# A nanobody against a bacterial RelE/StbE family toxin

The target is a bacterial type II toxin-antitoxin system mRNA interferase toxin of the RelE/StbE family.

Target sequence: MSYQYKPTKKFWAQFRALPAAQQASTRAKLRIFKVDPFDQRLRTHKIHHLSAIFKRTVHAVVIEGDLRAAFFIEGDTVVSFAIGTHDIYKR

Starting nanobody, numbered sequentially along the chain: QVQLVESGGGLVQAGGSLRLSCAASGITFSIYNMAWYRQDPGKQRALVARIFPSGATIYDDSVKGRFTISRDNAKNTVHLQMNSLKPEDTAVYYCNAGSLFLGVQYWGQGTQVTVSS

Backbone model:
């Protein structure tokens, strides 16, 4: 299998800690995300300081309000590694 | 019936250019991620470039600045413009169409690119 989505254990733990309504919103955005992580409805943008730290391009997807999911793409693997409010921008 | 048909490969001198084309049929092209992979003898296929439905692209570091992937949703085609070719670019190049949402991917049969020094 070449092209794949591999969210981290940390991402899933953070997702499960969200209120049910935010989990539902995240699932709705993941359907769009799996078609295209750069779909305009996701308002995907680069997180410059995390990109510098990880030495690769790190993006955020807007779920709703202040809720964001962070991801990167490495070759043919799409990796979501964090979900939360402003805390996803912190180390 | 899904078909991906590559063309544009061949023999070229180092420093030269080639344009690979892939014509897709049997899919709703506009919702697929399109990509070019390469395969060296005895190795697994490796991503060269990918283009998303939005037009966003990713490139392998070794081809950044030299290769450009593009798509034409009206013609159901994807292209790889290969400039400043090096002998190390010699490989079989495969067109790939994929969707994580649909859980599918498809491969072309490949086109040989040979770069002579």
């Amino acid at each position: 299998m070449s092209y794949q989505y591999k969210p981290t254990k940390k991402f899933w733990a953070q997702f499960r800690a969200l209120p049910a309504a935010q989990q539902a919103s995240t699932r709705a955005k993941l359907r769009i995300f799996k078609v295209d992580p750069f779909d305009q409805r996701l308002r995907t943008h680069k997180i410059h300081h995390l990109s510098a730290i990880f030495k690769r391009t790190v993006h955020a997807v807007v779920i709703e309000g202040d809720l964001r999911a962070a991801f990167f793409i490495e070759g043919d693997t799409v990796v979501s590694f964090a979900i939360g409010t402003h805390d996803i921008y912190k180390r | 019936q899904v078909q991906l048909v590559e063309s544009g490969g061949g023999l070229v001198q180092a420093g030269g250019s080639l344009r690979l084309s892939c014509a897709a049929s049997g899919i709703t092209f506009s919702i697929y991620n399109m990509a070019w992979y390469r395969q060296d003898p005895g190795k697994q296929r490796a991503l060269v470039a990918r283009i998303f439905p939005s037009g966003a692209t990713i490139y392998d570091d070794s081809v950044k600045g030299r290769f450009t992937i593009s798509r034409d949703n009206a013609k159901n085609t994807v292209h790889l413009q290969m400039n400043s070719l090096k002998p190390e670019d010699t490989a079989v190049y495969y067109c790939n169409a994929g969707s994580l949402f649909l859980g599918v991917q498809y491969w072309g049969q490949g086109t040989q690119v040979t770069v002579s020094s």

All structures and binding outcomes here are computed predictions, not experimental measurements.

## The binding loops: CDR1, CDR2 and CDR3

What does A56S + L100E + Q105N do to the starting design?

Prediction: It ranks far worse, and no reliable pose emerges. In the starting design, which remains the baseline, CDR2 Ala56 rests on target Phe38. In CDR3, Leu100 lies against target Tyr3, Gln4, Tyr5 and Lys34, while Gln105 grazes target Ser2 and Tyr3. Putting a charge among those aromatic rings may be costly, but this step cannot separate the replacements.

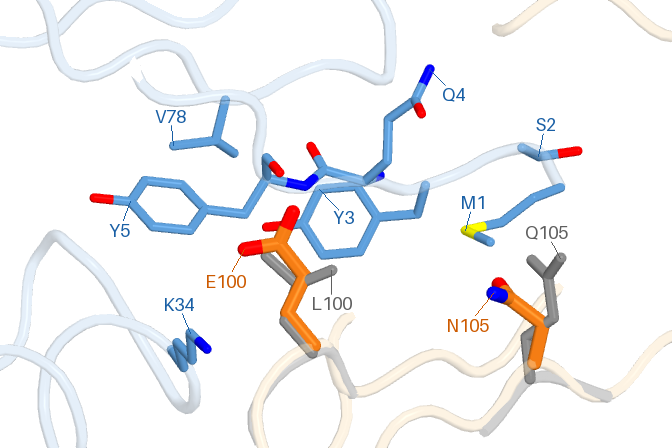
L100E and Q105N are overlaid on the earlier pose near target Tyr3, Gln4, Tyr5 and Lys34, with old side chains gray, new ones orange and target residues blue. Only one of the repeated predictions is pictured each time, with dashes for its possible hydrogen bonds; only those that persist from model to model count as bonds in the text.

How does N33R + R50K + S54R fare?

Prediction: The variant is predicted to bind far worse and cannot be placed with confidence. In the baseline, binder Asn33 and Arg50 both touch target Tyr3, while binder Ser54 hydrogen-bonds to target Asp36 and meets Phe38. Arginine could pair with an aspartate in principle, but long side chains may not fit where short ones sat.

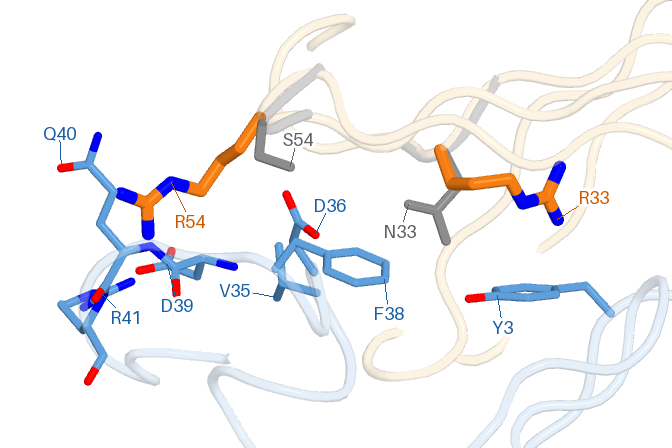
S54R and N33R are overlaid on the earlier pose near target Tyr3, Asp36 and Phe38.

## CDR1 beside the target helix

What happens with I31V?

Prediction: It ranks far worse, leaving the pose uncertain. Binder Ile31 only brushes Val35 on a target helix, and valine is just one carbon smaller. That faint contact does not explain so large a drop.

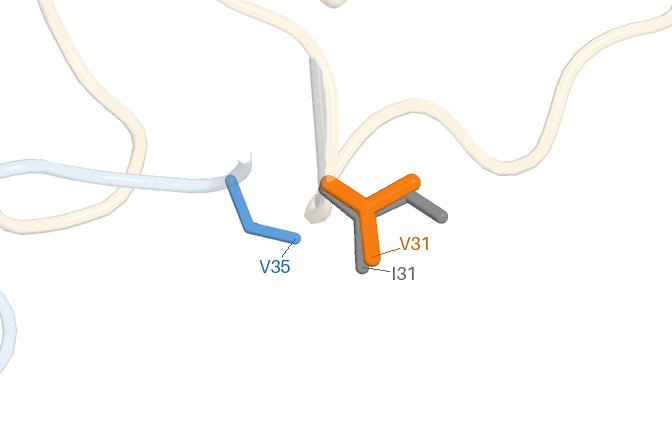
I31V is overlaid on the earlier pose beside target Val35.

And with I31P?

Prediction: This design is predicted to bind better and becomes the baseline. Binder Pro31 touches target Val35 as lightly as isoleucine did, but CDR2 Phe52 gains contact with target Tyr3. Proline restricts the backbone, so it may favor a useful loop shape that isoleucine and valine do not enforce.

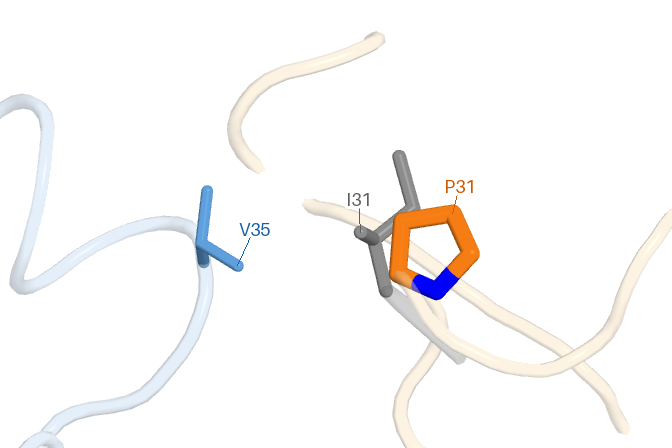
I31P is shown beside target Val35.

## The CDR3 and CDR2 contact patches

What is the effect of L100V?

Prediction: The design ranks far worse and its pose shifts. Binder Leu100 covers target Tyr3, Gln4, Tyr5 and Lys34, whereas Val100 keeps no consistent contact. Valine is also hydrophobic, but it is shorter and branches next to the backbone, so it probably cannot reach across this patch.

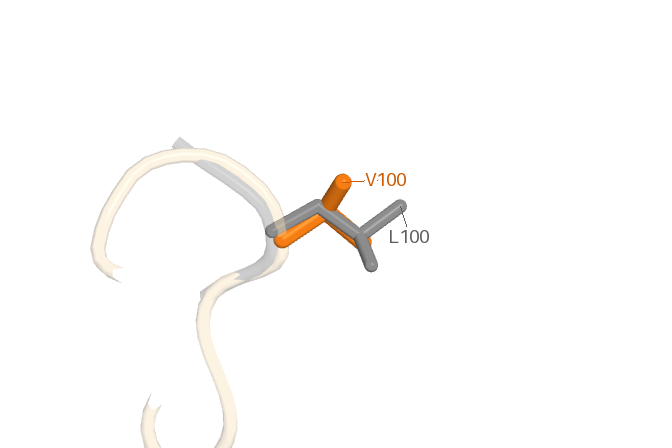
L100V is shown with the old binder overlaid on the new pose, where no target residue is close enough to draw.

What follows from F52N?

Prediction: Far worse binding is predicted, in a different pose. Binder Phe52 sits against target Tyr3, Asp36, Pro37, Phe38 and Ile73, while Asn52 makes no lasting contact. A small polar amide is probably a poor substitute for a broad ring on this largely hydrophobic surface.

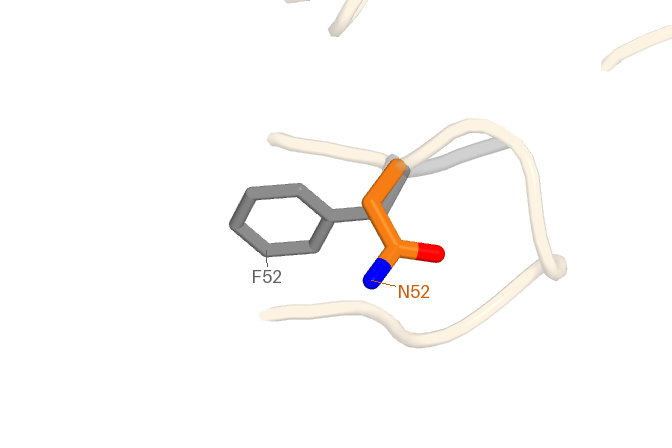
F52N is shown with the old binder overlaid on the new pose, with no target residue near enough to appear.

What follows from F52W?

Prediction: It ranks better and is carried forward. Binder Trp52 keeps the partners of phenylalanine and adds a hydrogen bond to target Tyr3, although binder Ile58 loses touch with target Ile73. Tryptophan appears to suit the site because it offers both a broad aromatic face and a ring NH that can donate a hydrogen bond.

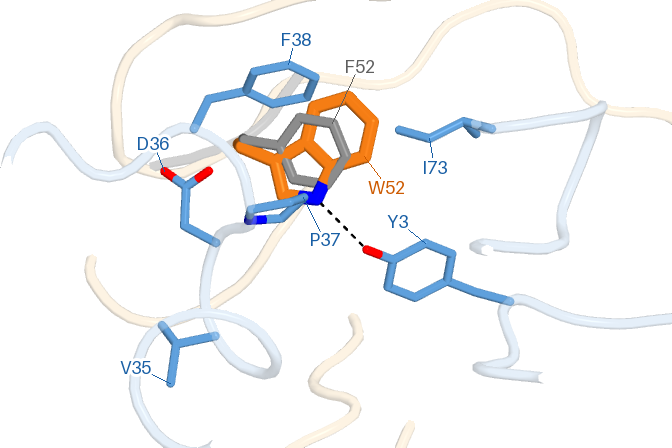
F52W is shown among target Tyr3, Asp36, Pro37, Phe38 and Ile73.

How does the design respond to S54G?

Prediction: It is predicted to bind far worse, with no dependable pose. Binder Ser54 hydrogen-bonds to target Asp36 through both backbone and side chain, and also touches target Phe38. Glycine removes the hydroxyl and adds flexibility, either of which could loosen the hold on the aspartate.

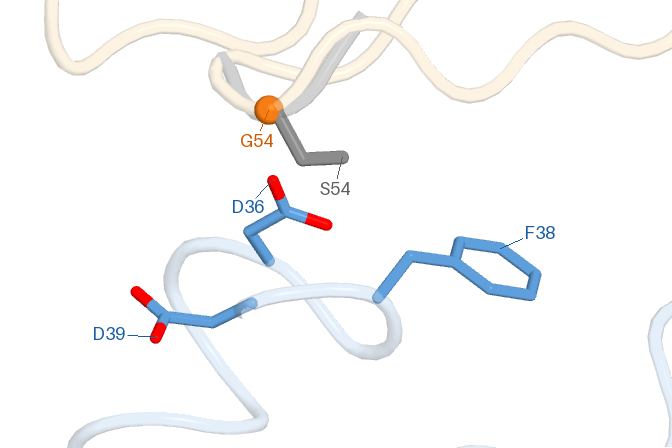
S54G is overlaid on the earlier pose near target Asp36, Phe38 and Asp39.

What does S99N + L100M + F101L do in CDR3?

Prediction: The ranking is about the same, so the baseline stays. Binder Met100 keeps leucine's contacts, including a backbone-to-backbone hydrogen bond with target Lys34. Binder Leu101 lies on target Arg31, Lys34 and Val35 as phenylalanine did, but without its backbone bond to Lys34. At binder position 99, a faint contact moves from target Lys34 to Val35. Flexible hydrophobic side chains seem able to cover the same surfaces.

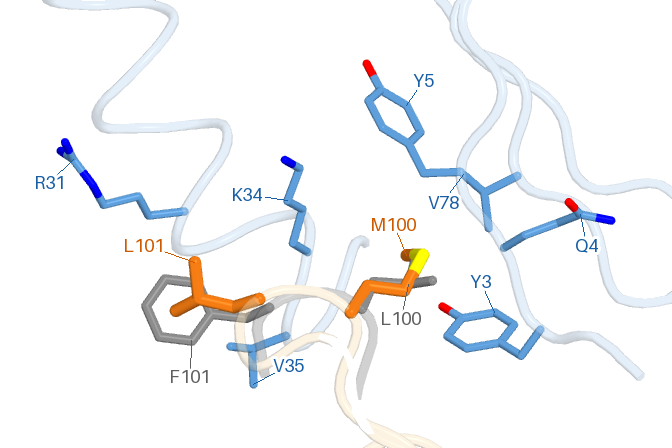
L100M and F101L are shown with target Tyr3, Gln4, Tyr5, Arg31, Lys34 and Val35.

What about S54V?

Prediction: This replacement ranks far worse and gives no trustworthy pose. Valine cannot supply the side-chain hydrogen bond from binder Ser54 to target Asp36. With both glycine and valine faring badly, the missing hydroxyl is the simplest shared explanation.

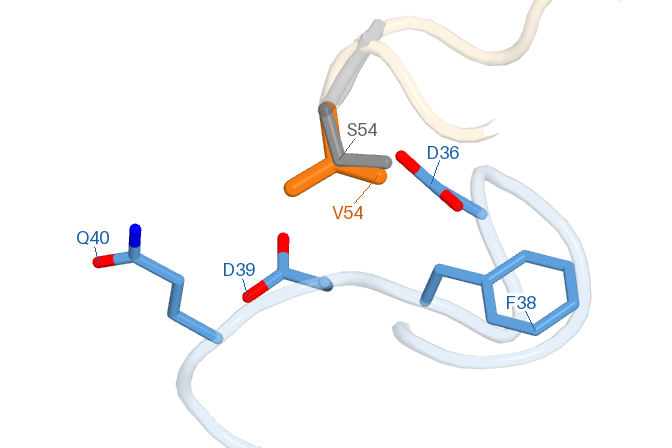
S54V is overlaid on the earlier pose near target Asp36, Phe38 and Asp39.

Where does A56L + S99R + L100F lead?

Prediction: Binding is predicted to be far worse, and the pose is unresolved. Each replacement enlarges a binder side chain: Ala56 against target Phe38, Ser99 at the edge of target Lys34, and Leu100 on the patch around target Tyr3 and Tyr5. Crowding is plausible, as is repulsion between the new arginine and target Lys34, but no single cause can be assigned.

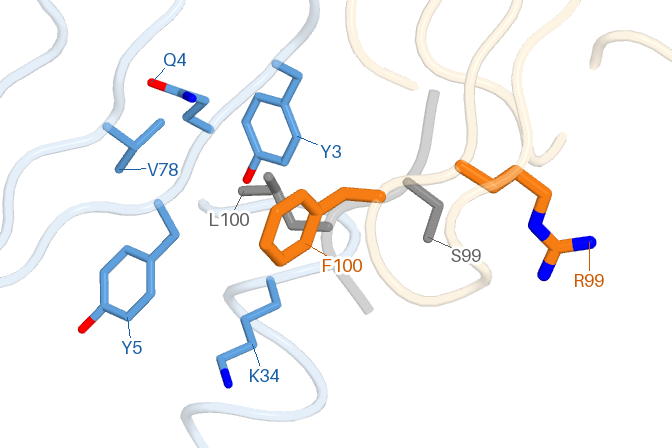
L100F and S99R are shown with target Tyr3, Gln4, Tyr5 and Lys34.

## CDR3 and the target's N-terminal stretch

What changes with Q105E?

Prediction: It ranks about level with the baseline and is not kept. Binder Gln105 hydrogen-bonds to target Ser2, whereas Glu105 only skims target Met1, Ser2 and Tyr3. The salt bridge between binder Arg50 and target Asp76 also disappears. Neither interaction seems essential in this setting.

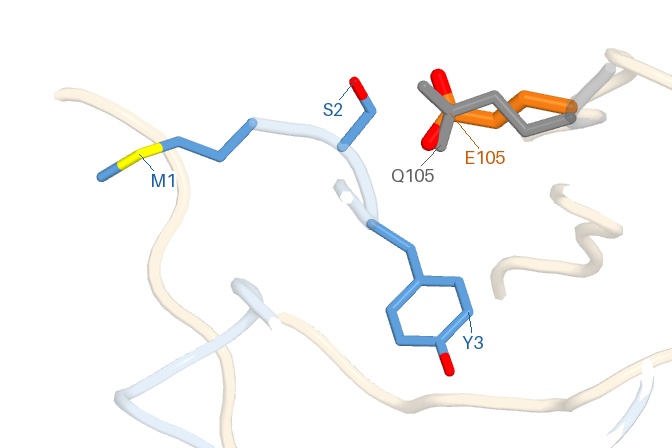
Q105E is shown beside target Met1, Ser2 and Tyr3.

What changes with S99P?

Prediction: The variant is predicted to bind worse. Binder Ser99 barely reaches target Lys34. Pro99 instead settles on target Tyr3, while neighboring binder Leu100 loses target Tyr3, Gln4 and Tyr5. Proline probably reshapes CDR3, gaining a contact at the expense of more useful ones.

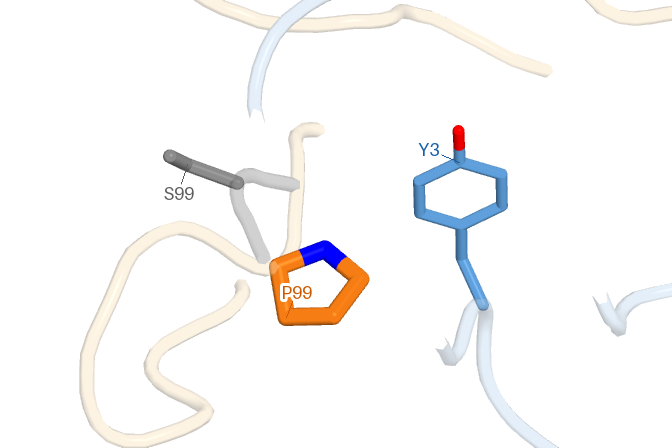
S99P is shown beside target Tyr3.

## The loops and the adjoining target surface

How does P31L + P53L + L100Q compare with the baseline?

Prediction: It ranks far worse, with no convincing placement on the target. The binder gives up Pro31 near target Val35 and Pro53 against target Asp36, and puts a polar amide where Leu100 met target Tyr3 and Tyr5. Looser loops or poorer hydrophobic packing could each contribute.

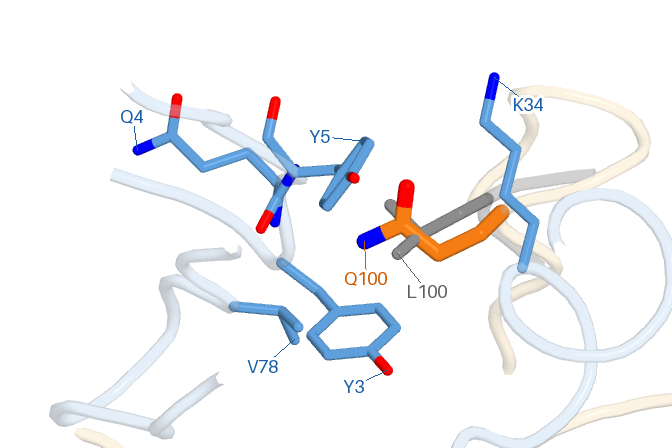
L100Q is overlaid on the earlier pose near target Tyr3, Gln4, Tyr5 and Lys34.

How does A56L + L100H + F101W compare?

Prediction: Far worse binding is expected, and the pose is in doubt. The binder gains bulk at position 56, facing target Phe38, and at 101, facing target Arg31, Lys34 and Val35. A polar ring also replaces binder Leu100 beside target Tyr3 and Tyr5. These sites may have little spare room, though the step isolates none of them.

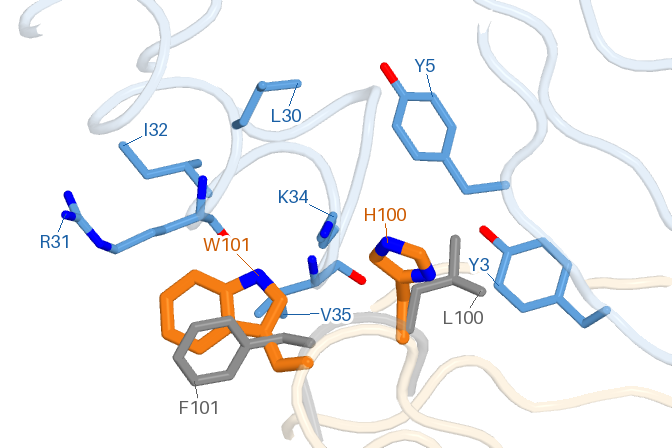
F101W and L100H are overlaid on the earlier pose near target Tyr3, Tyr5, Arg31, Lys34 and Val35.

What does R50Y do in CDR2?

Prediction: It ranks far worse. Binder Tyr50 still touches target Tyr3 but cannot form arginine's salt bridge with target Asp76, which binder Leu47 now contacts. Binder Leu100 and Phe101 both lose their backbone bonds to target Lys34. Since the salt bridge vanished at little cost with Q105E, this wider disturbance of CDR3 may matter more.

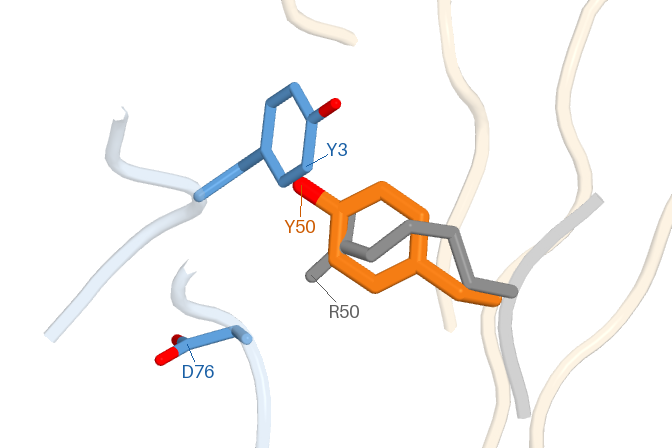
R50Y is shown with target Tyr3 and Asp76.

What does L100Y do in CDR3?

Prediction: This design is predicted to bind far worse. Binder Tyr100 retains leucine's packing partners, but positions 100 and 101 both lose their backbone bonds to target Lys34. Binder Tyr37 trades target Asp76 for Met1, and binder Ile58 regains target Ile73. The larger ring may hold CDR3 too far out for backbone pairing, even while touching the same residues.

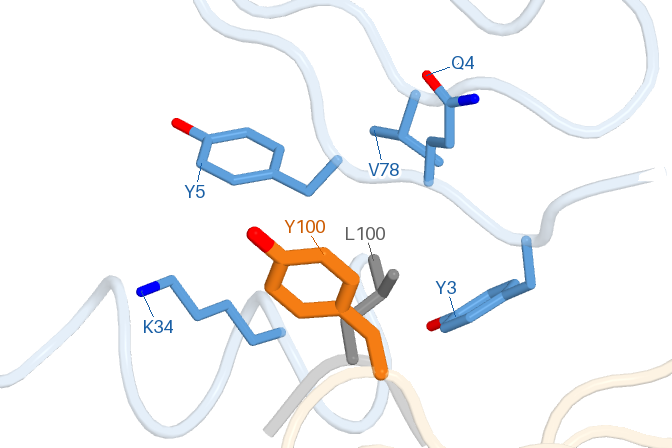
L100Y is shown with target Tyr3, Gln4, Tyr5 and Lys34.

What comes of P53E + S54A + F101W?

Prediction: The combination ranks far worse and yields no credible pose. Binder Glu53 puts a negative charge where proline met target Asp36, and binder Ala54 lacks the hydroxyl that bonded to that aspartate. Binder Trp101 adds bulk facing the target helix. The result fits a need for serine at 54, though the other replacements may share the blame.

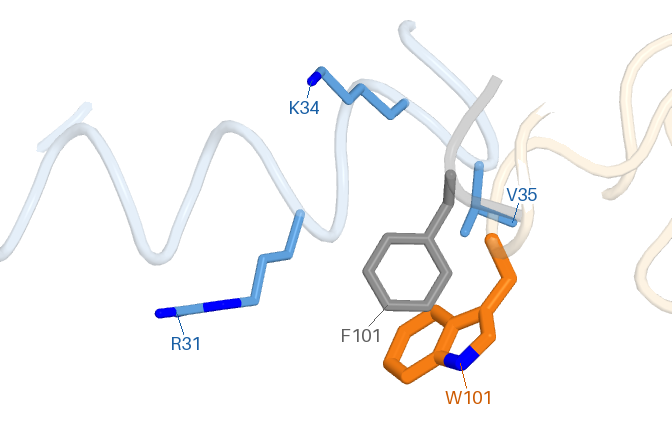
F101W is overlaid on the earlier pose near target Arg31, Lys34 and Val35.

What comes of N33S + S99N + F101L?

Prediction: It is predicted to bind better and becomes the baseline. Binder Ser33 touches target Tyr3 more lightly than asparagine did, and binder Asn99 brushes target Lys34 and Val35. Binder Leu101 keeps phenylalanine's packing on the helix without its backbone bond.

Elsewhere, binder Gln105 gains a hydrogen bond to the backbone of target Tyr3, and binder Leu47 meets target Asp76. Binder Arg50 loses its salt bridge, and Trp52 loses its packing on target Tyr3 while keeping the hydrogen bond. S99N + F101L made little difference alongside L100M, so N33S, retaining Leu100, or the combination could account for the gain.

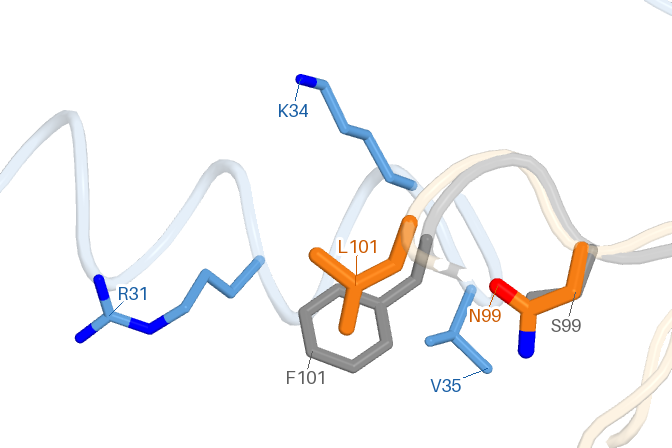
F101L and S99N are shown with target Arg31, Lys34 and Val35.

## The whole interface

The best design overall carries I31P + N33S + F52W + S99N + F101L. It ranks far better than the start, and its interface is predicted with confidence.

Final sequence: QVQLVESGGGLVQAGGSLRLSCAASGITFSPYSMAWYRQDPGKQRALVARIWPSGATIYDDSVKGRFTISRDNAKNTVHLQMNSLKPEDTAVYYCNAGNLLLGVQYWGQGTQVTVSS

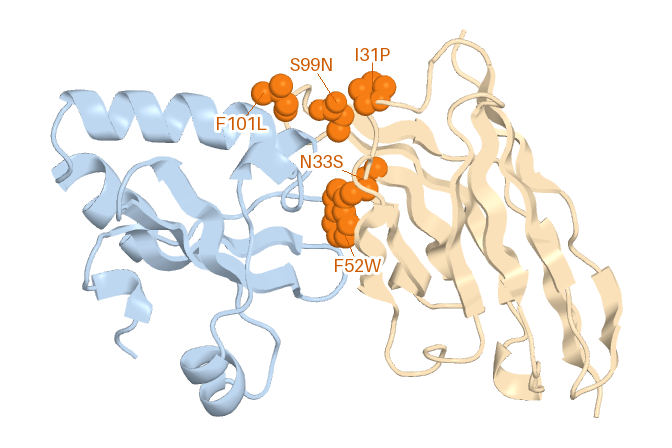
The final complex is shown with the target in pale blue, the binder in pale orange and the side chains that differ from the start as orange spheres.

What does this target want from a binder?

In CDR2, the predictions favor a large aromatic at position 52, preferably tryptophan, to cover target Pro37, Phe38 and Ile73 and hydrogen-bond to target Tyr3. They favor serine at 54 for its bonds to target Asp36, and arginine over tyrosine at 50. Binder Pro53 and Ala56 are retained, but are never varied alone.

In CDR3, they favor leucine at 100, lying on target Tyr3, Gln4 and Tyr5 with its backbone paired to target Lys34. Methionine appears tolerable there in combination. Position 101 suits leucine or phenylalanine against target Arg31, Lys34 and Val35. Binder Gln105 and framework Tyr37 add hydrogen bonds to the target's N-terminal stretch and Asp76, respectively. In CDR1, proline is favored at 31, perhaps for loop shape.

The predictions argue against valine at binder position 31, asparagine at 52, losing the hydroxyl at 54, proline at 99, and valine or tyrosine at 100. Polar replacements at 100 and added bulk at 56 or 101 also fare badly, though only in combinations that leave their individual effects uncertain.